Student: The target is a DUF6922 domain-containing protein from Bacteria candidate phyla: MKKKKMSLPQNNAAQFRHLFWFLNAGKLDVSQDKNLIIHQVLSHGSMDDVRRLFQMYGQPTIRREFKKPKPGLYYPSILNFVQYLLGVKKLDKKKYLKKIYAAPLRNFRR

The starting nanobody, numbered sequentially along its chain, is: QVQLQESGGGLVQAGGSLRVSCAASGRGLGRYALAWFRQAPGKEREFLAAMILGVLPEYGDSVRGRFTISRDYAKNSVDLQLDGLRPEDTAVYYCAATRDSGNVDDPDAADYWGQGTQVTVSS

Here is the predicted structure of the unmutated complex.
Amino acid sequence: MKKKKMSLPQNNAAQFRHLFWFLNAGKLDVSQDKNLIIHQVLSHGSMDDVRRLFQMYGQPTIRREFKKPKPGLYYPSILNFVQYLLGVKKLDKKKYLKKIYAAPLRNFRR
Amino acid sequence: QVQLQESGGGLVQAGGSLRVSCAASGRGLGRYALAWFRQAPGKEREFLAAMILGVLPEYGDSVRGRFTISRDYAKNSVDLQLDGLRPEDTAVYYCAATRDSGNVDDPDAADYWGQGTQVTVSS
Repeated sequence: MKKKKMSLPQNNAAQFRHLFWFLNAGKLDVSQDKNLIIHQVLSHGSMDDVRRLFQMYGQPTIRREFKKPKPGLYYPSILNFVQYLLGVKKLDKKKYLKKIYAAPLRNFRR
Repeated sequence: QVQLQESGGGLVQAGGSLRVSCAASGRGLGRYALAWFRQAPGKEREFLAAMILGVLPEYGDSVRGRFTISRDYAKNSVDLQLDGLRPEDTAVYYCAATRDSGNVDDPDAADYWGQGTQVTVSS
């Protein structure tokens, strides 16, 4: 009986609605949009949001999707934290960082 | 639901130091990143620093190396240490809270603001 009630909150992308102000996030699909949801929560969410993300997808799925980069989302400190959290040894950080922190900006300052 | 109270502002001579504190309380506070901004007369609010995920500091370019953000768990506050102060640092210093930890440097992303604390740096 309780399993059905608990699985609904864990599979509901609406719990992350506050992070998808640029979309009508009530229509996000937890399976088809998992790469978008995972990256948005990892880059913009609270620690509570991250915990809920792990409950929804599990660590192996989150790690796999995280390795498929989305550009322009991460501050360096958050990216370093997420890399550590997920145990990713090598990461091309410029593919993840907000544009102002990418390698071309660093070269521009030279 | 989140209340922010800044303190620690005042008058200080150039080259001096000051510590401003943001006491935060309210329901769901752990879901918010806390950030410091400042606003000089006639200027836009400028991002200074944020504490993301409760422990990760991020800094604005103009203050990197001079200002240090830290958390005081005993006071449940996020503090900003202001070192090497210059007259151009004169401003009202504001604490902000946002649920969007990926846009802490955008004042339009802030959900709550404190009342501000005045910092004045004399020549």

Tutor: All structures and binding outcomes here are computed predictions, not experimental measurements.

Student: Round one makes L53S and P57K in the binder's CDR2 and S101Q in CDR3. L53 packs against target S46, M47 and F81, P57 grazes S77, and S101 rests on H44, hydrogen-bonding backbone to backbone. Do these replacements hurt binding?

Tutor: Yes, predicted binding falls sharply, and no reliable pose emerges. Serine may be too small and polar beside target M47 and F81, but the three effects cannot be separated.

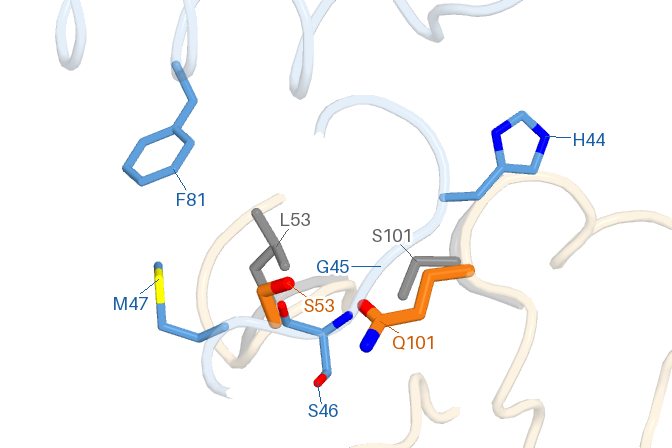
L53S and S101Q on the starting pose near target H44, M47 and F81, with old side chains gray, new ones orange and target residues blue. In every panel, a dashed line is a polar contact in that particular model; only those that persist from model to model count as bonds in the text.

Student: Does S101F alone, at that contact with target H44, cost us anything?

Tutor: Yes, some predicted binding is lost, and the pose becomes uncertain. A rigid ring may fit poorly so near the target's backbone.

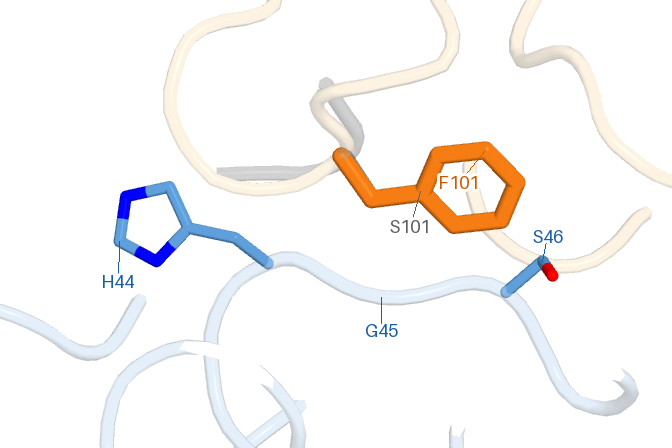
S101F beside target H44, G45 and S46.

Student: With S101L at the same spot, is binding more or less avid?

Tutor: About equally avid, by prediction. Leucine keeps the backbone bond and packing with target H44 and also reaches S46, so the serine hydroxyl seems dispensable. The starting design remains the parent, our best so far.

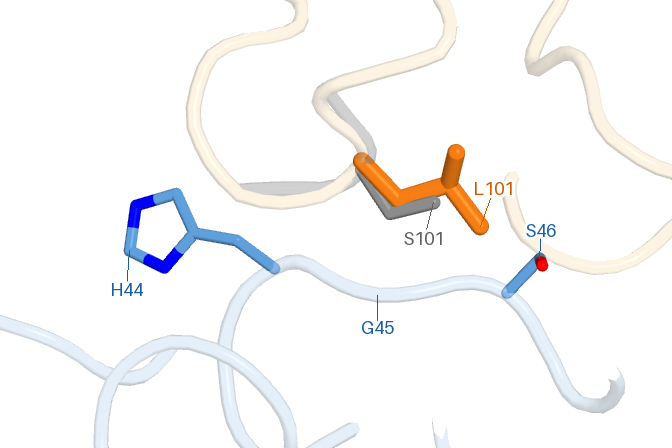
S101L beside target H44, G45 and S46.

Student: Binder I52 in CDR2 packs against target Y75 and I78, and D100 in CDR3 against H44. If I introduce I52T and D100L, does binding go down?

Tutor: Yes, it is predicted to drop steeply, with no dependable pose. Threonine may cover that hydrophobic patch less well, though neither replacement is isolated.

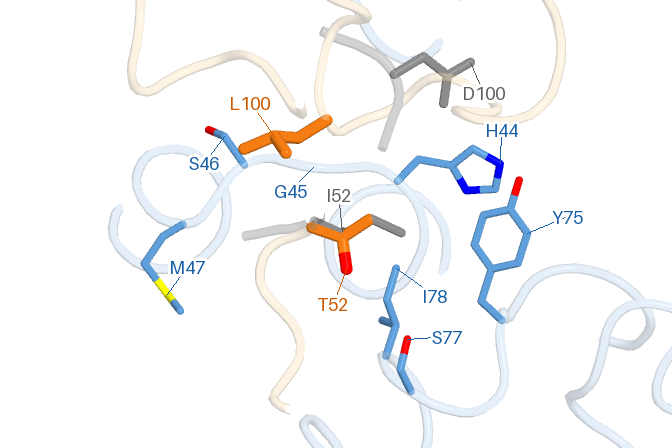
I52T and D100L on the parent's pose, near target H44, Y75 and I78.

Student: What happens with S101G, which removes the side chain lying against target H44?

Tutor: Binding likely goes far down, and placement is uncertain. Glycine can still make backbone bonds, so lost packing or a floppier loop may be responsible.

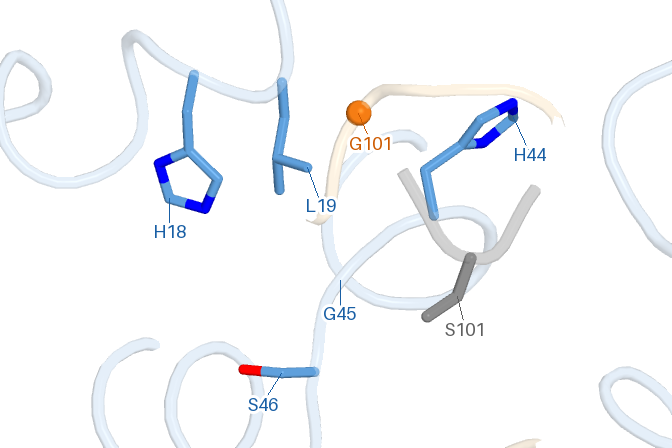
S101G on the parent's pose, near target H44 and S46.

Student: Besides I52's packing on target Y75 and I78, CDR3's R99 packs and hydrogen-bonds with H18, and D105 hydrogen-bonds with Y75. Is the binder worse after I52P, R99G and D105F?

Tutor: Yes, far worse in the model, with no convincing pose. Three contacts change together, and proline and glycine could also disturb the loops' shapes.

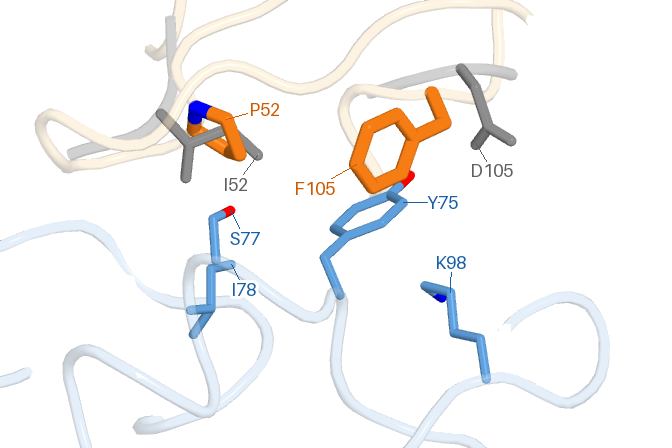
I52P and D105F on the parent's pose, near target Y75 and I78.

Student: Does pairing L53Y with S101L hurt binding? The old residues touch target S46, M47 and F81, and H44, respectively.

Tutor: No, it is predicted to help, and this becomes the parent. Y53 meets the same three residues, while L101 keeps the backbone bond to target H44 and packs on S46. Since S101L alone is neutral, tyrosine probably supplies the gain, perhaps by covering M47 and F81 more fully.

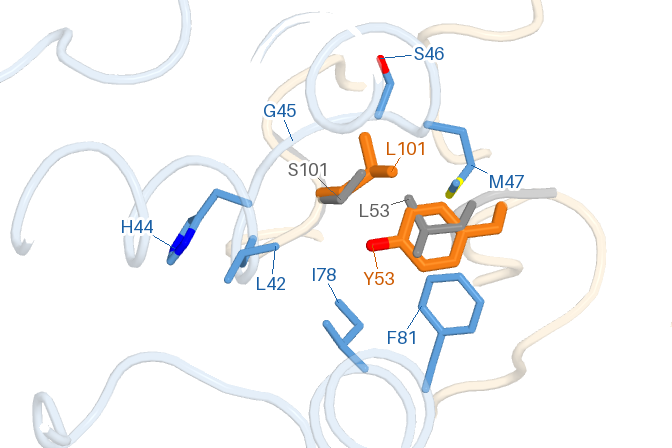
L53Y and S101L near target H44, S46, M47 and F81.

Student: In this parent, P57 brushes target S77, and its neighbor E58 packs on Y75 and hydrogen-bonds to target S77 and Y101. Binder D105 hydrogen-bonds to Y75. Do P57N, E58R and D105H cost anything?

Tutor: Yes, a great deal of predicted binding, and the pose is unresolved. Trading two acids for arginine and histidine may sit badly near target K98, but that is only an inference.

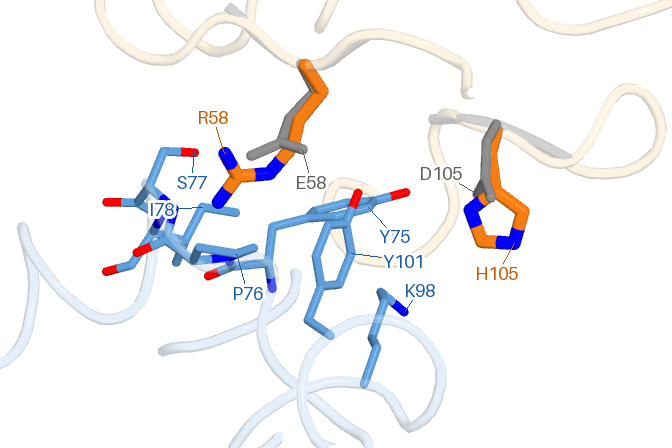
E58R and D105H on the parent's pose, near target Y75, S77, K98 and Y101.

Student: Y53 lies on target S46, M47 and F81, while the backbone of CDR3's G102 bonds to H44 and K98. Do Y53R and G102R bind more or less avidly?

Tutor: Much less avidly, the model predicts, without a trustworthy pose. One arginine brings charge to a hydrophobic patch and the other may crowd a close backbone contact. Either could suffice.

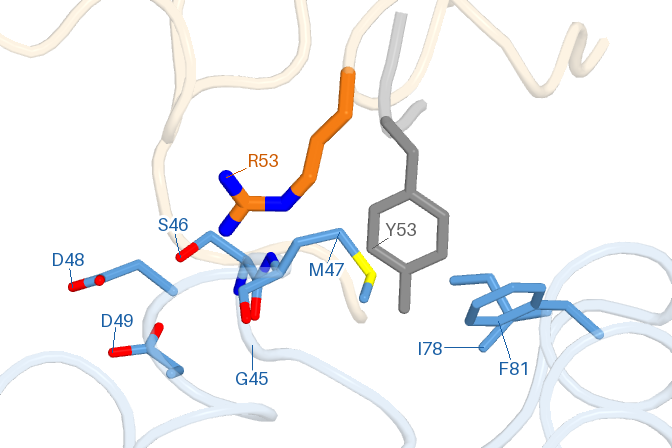
Y53R on the parent's pose, near target S46, M47 and F81.

Student: If I introduce E58M, where glutamate touches target Y75 and bonds to S77 and Y101, does binding go down?

Tutor: No, predicted binding goes up, so M58 is carried forward. It packs on target Y75, but both hydrogen bonds disappear, as do the contacts of binder I52 with Y75 and L56 with S77. The contacts don't explain the gain, though an uncharged side chain may be easier to bury.

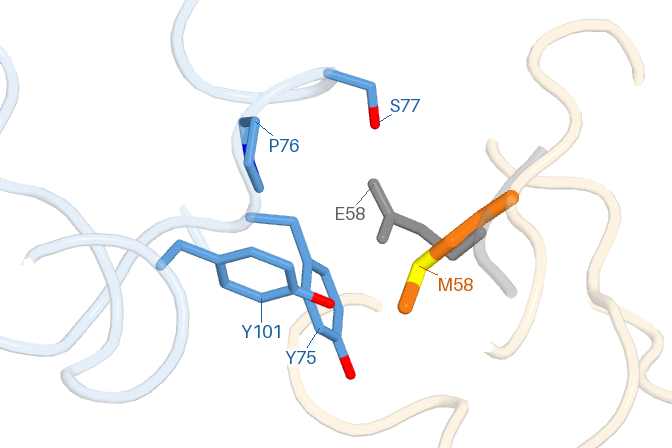
E58M beside target Y75, S77 and Y101.

Student: What happens with Y53T and G102D? Y53 still covers target S46, M47 and F81, and G102's backbone now bonds to Y75 and K98.

Tutor: Binding likely falls a long way, with no settled pose. Threonine offers much less packing surface, and aspartate may not fit where glycine does, but their effects are entangled.

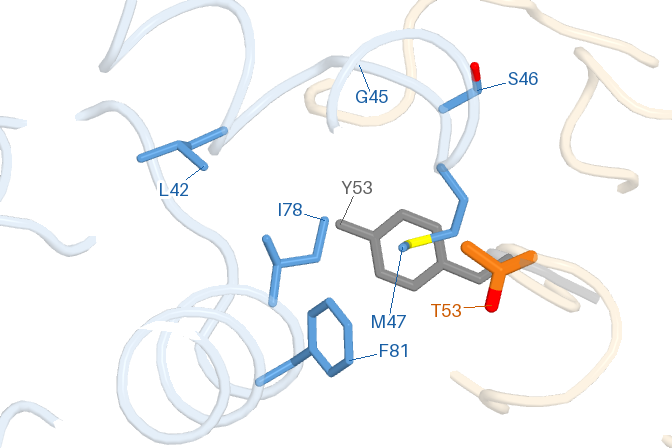
Y53T on the parent's pose, near target S46, M47 and F81.

Student: In CDR3, D100 packs on target H44, N103 only skims H44, Y75 and K98, and D105 packs and hydrogen-bonds with Y75. Is the binder worse after D100L, N103L and D105L?

Tutor: No, it is predicted to bind better and becomes the parent. L100 packs on target L19 and W21, L103 on W21 and H44, and L105 on Y75, keeping its backbone bond. G102 gains a backbone bond with target S43, and L56 and M58 now touch S77. Burying the hydrophobic L19 and W21 plausibly helps, though no single leucine can take the credit.

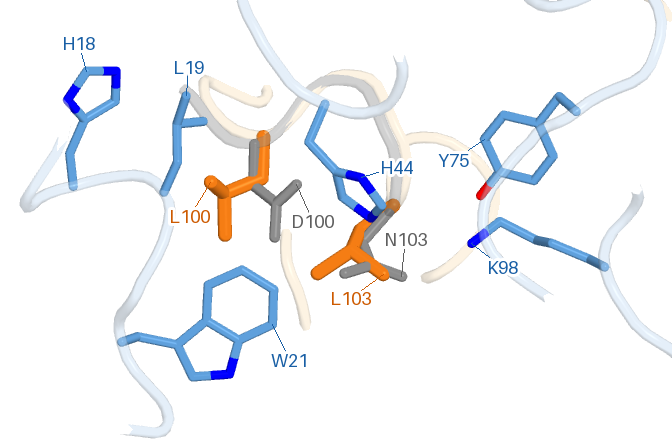
D100L and N103L near target L19, W21 and H44.

Student: G102's backbone now bonds to target S43, Y75 and K98. Does G102Y hurt binding?

Tutor: Yes, severely in the prediction, which finds no reliable pose. This position probably needs glycine's small size or backbone freedom, which would also fit the results with arginine and aspartate.

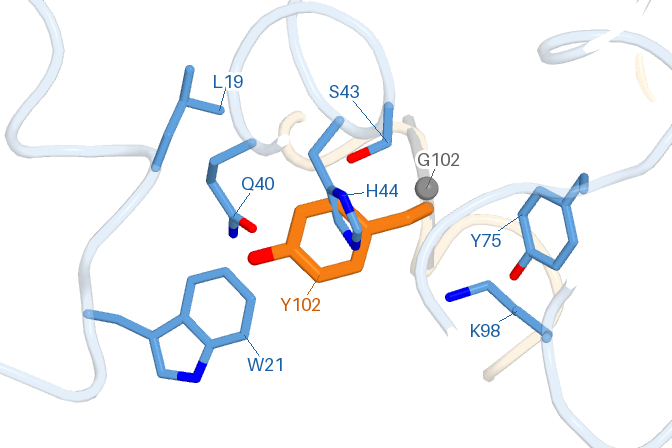
G102Y on the parent's pose, near target S43, Y75 and K98.

Student: Binder V104 and L105 both pack on target Y75 and bond to it through their backbones. Do V104M and L105Y cost us anything?

Tutor: Yes, the predicted loss is large, and placement is doubtful. Longer or bulkier side chains may pull those backbones away from Y75, though either replacement could be responsible.

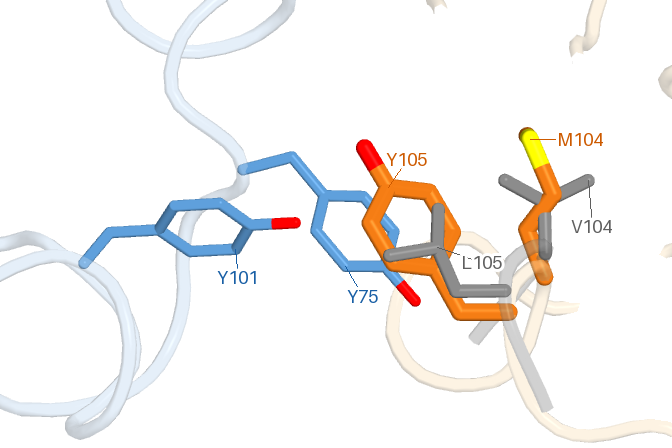
V104M and L105Y on the parent's pose, near target Y75 and Y101.

Student: Y53 packs on target S46, M47 and F81, L56 on S77, and L100 on L19 and W21. Do Y53L, L56I and L100D bind more or less avidly?

Tutor: Far less avidly by prediction, with no clear pose. Two replacements undo parts of earlier gains, probably sacrificing packing. Yet L53 and D100 both belong to the starting design, so their new context or isoleucine's different branching may matter too.

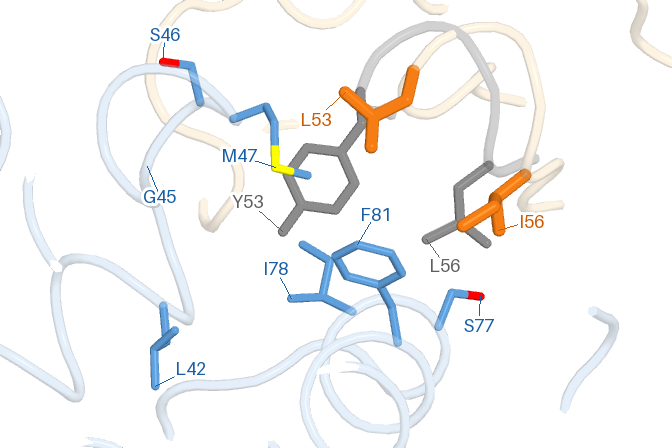
Y53L and L56I on the parent's pose, near target M47, S77 and F81.

Student: R99 now just packs against target H18. If I introduce R99S, does binding go down?

Tutor: Yes, predicted binding drops heavily, and the pose is uncertain. Serine is probably too short to reach H18. Arginine might also support CDR3's shape, since one contact hardly explains so large a loss.

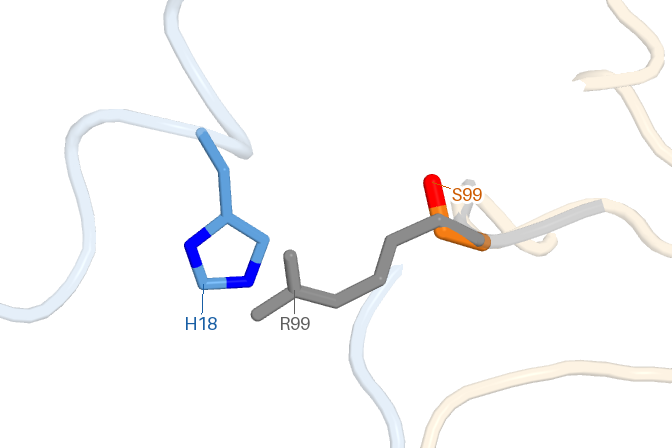
R99S on the parent's pose, beside target H18.

Student: M58 packs on target Y75 and S77, L100 on L19 and W21, and L103 on W21 and H44. What happens with M58A, L100D and L103S?

Tutor: Binding likely goes far down, with no credible pose. Both leucines on target W21 turn polar while alanine shortens the reach toward Y75, so lost hydrophobic packing is a reasonable explanation for the set.

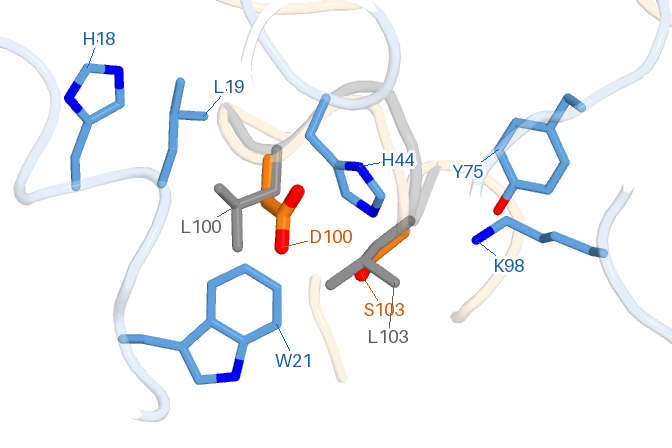
L100D and L103S on the parent's pose, near target L19, W21 and H44.

Student: Which design is best overall?

Tutor: The one from round twelve, carrying L53Y, E58M, D100L, S101L, N103L and D105L. It is predicted to bind far better than the start, with a confidently modelled interface: QVQLQESGGGLVQAGGSLRVSCAASGRGLGRYALAWFRQAPGKEREFLAAMIYGVLPMYGDSVRGRFTISRDYAKNSVDLQLDGLRPEDTAVYYCAATRLLGLVLDPDAADYWGQGTQVTVSS

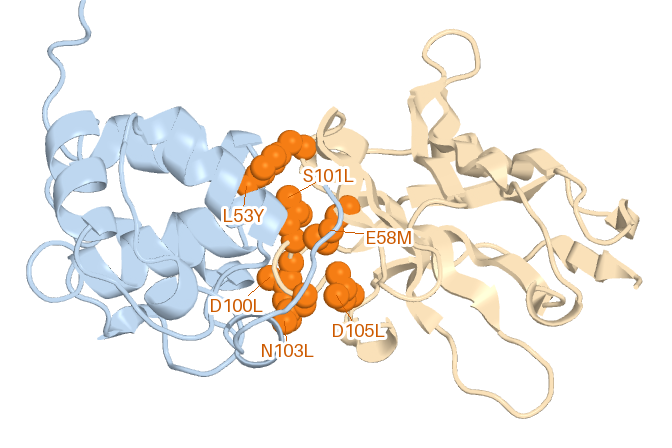
The final complex, with the target pale blue, the binder pale orange and side chains that differ from the start as orange spheres.

Student: What does this target want from a binder?

Tutor: The predictions favor hydrophobic packing around a close backbone fit. In CDR2, that means tyrosine at 53 against target M47 and F81 and methionine at 58 against Y75, with I52 on target I78 and L56 on S77.

In CDR3, they favor R99 against target H18, leucines at 100 and 103 over W21, and V104 and L105 on Y75. Binder position 101 takes serine or leucine while its backbone bonds to target H44, and G102's backbone meets S43, Y75 and K98.

The clearest things to avoid are glycine or phenylalanine at 101, a bulky residue at 102 and a short one at 99. Small or charged residues at 53, polar ones at 100 and 103, and extra bulk at 104 and 105 also look unfavorable, though that evidence comes only from combined replacements.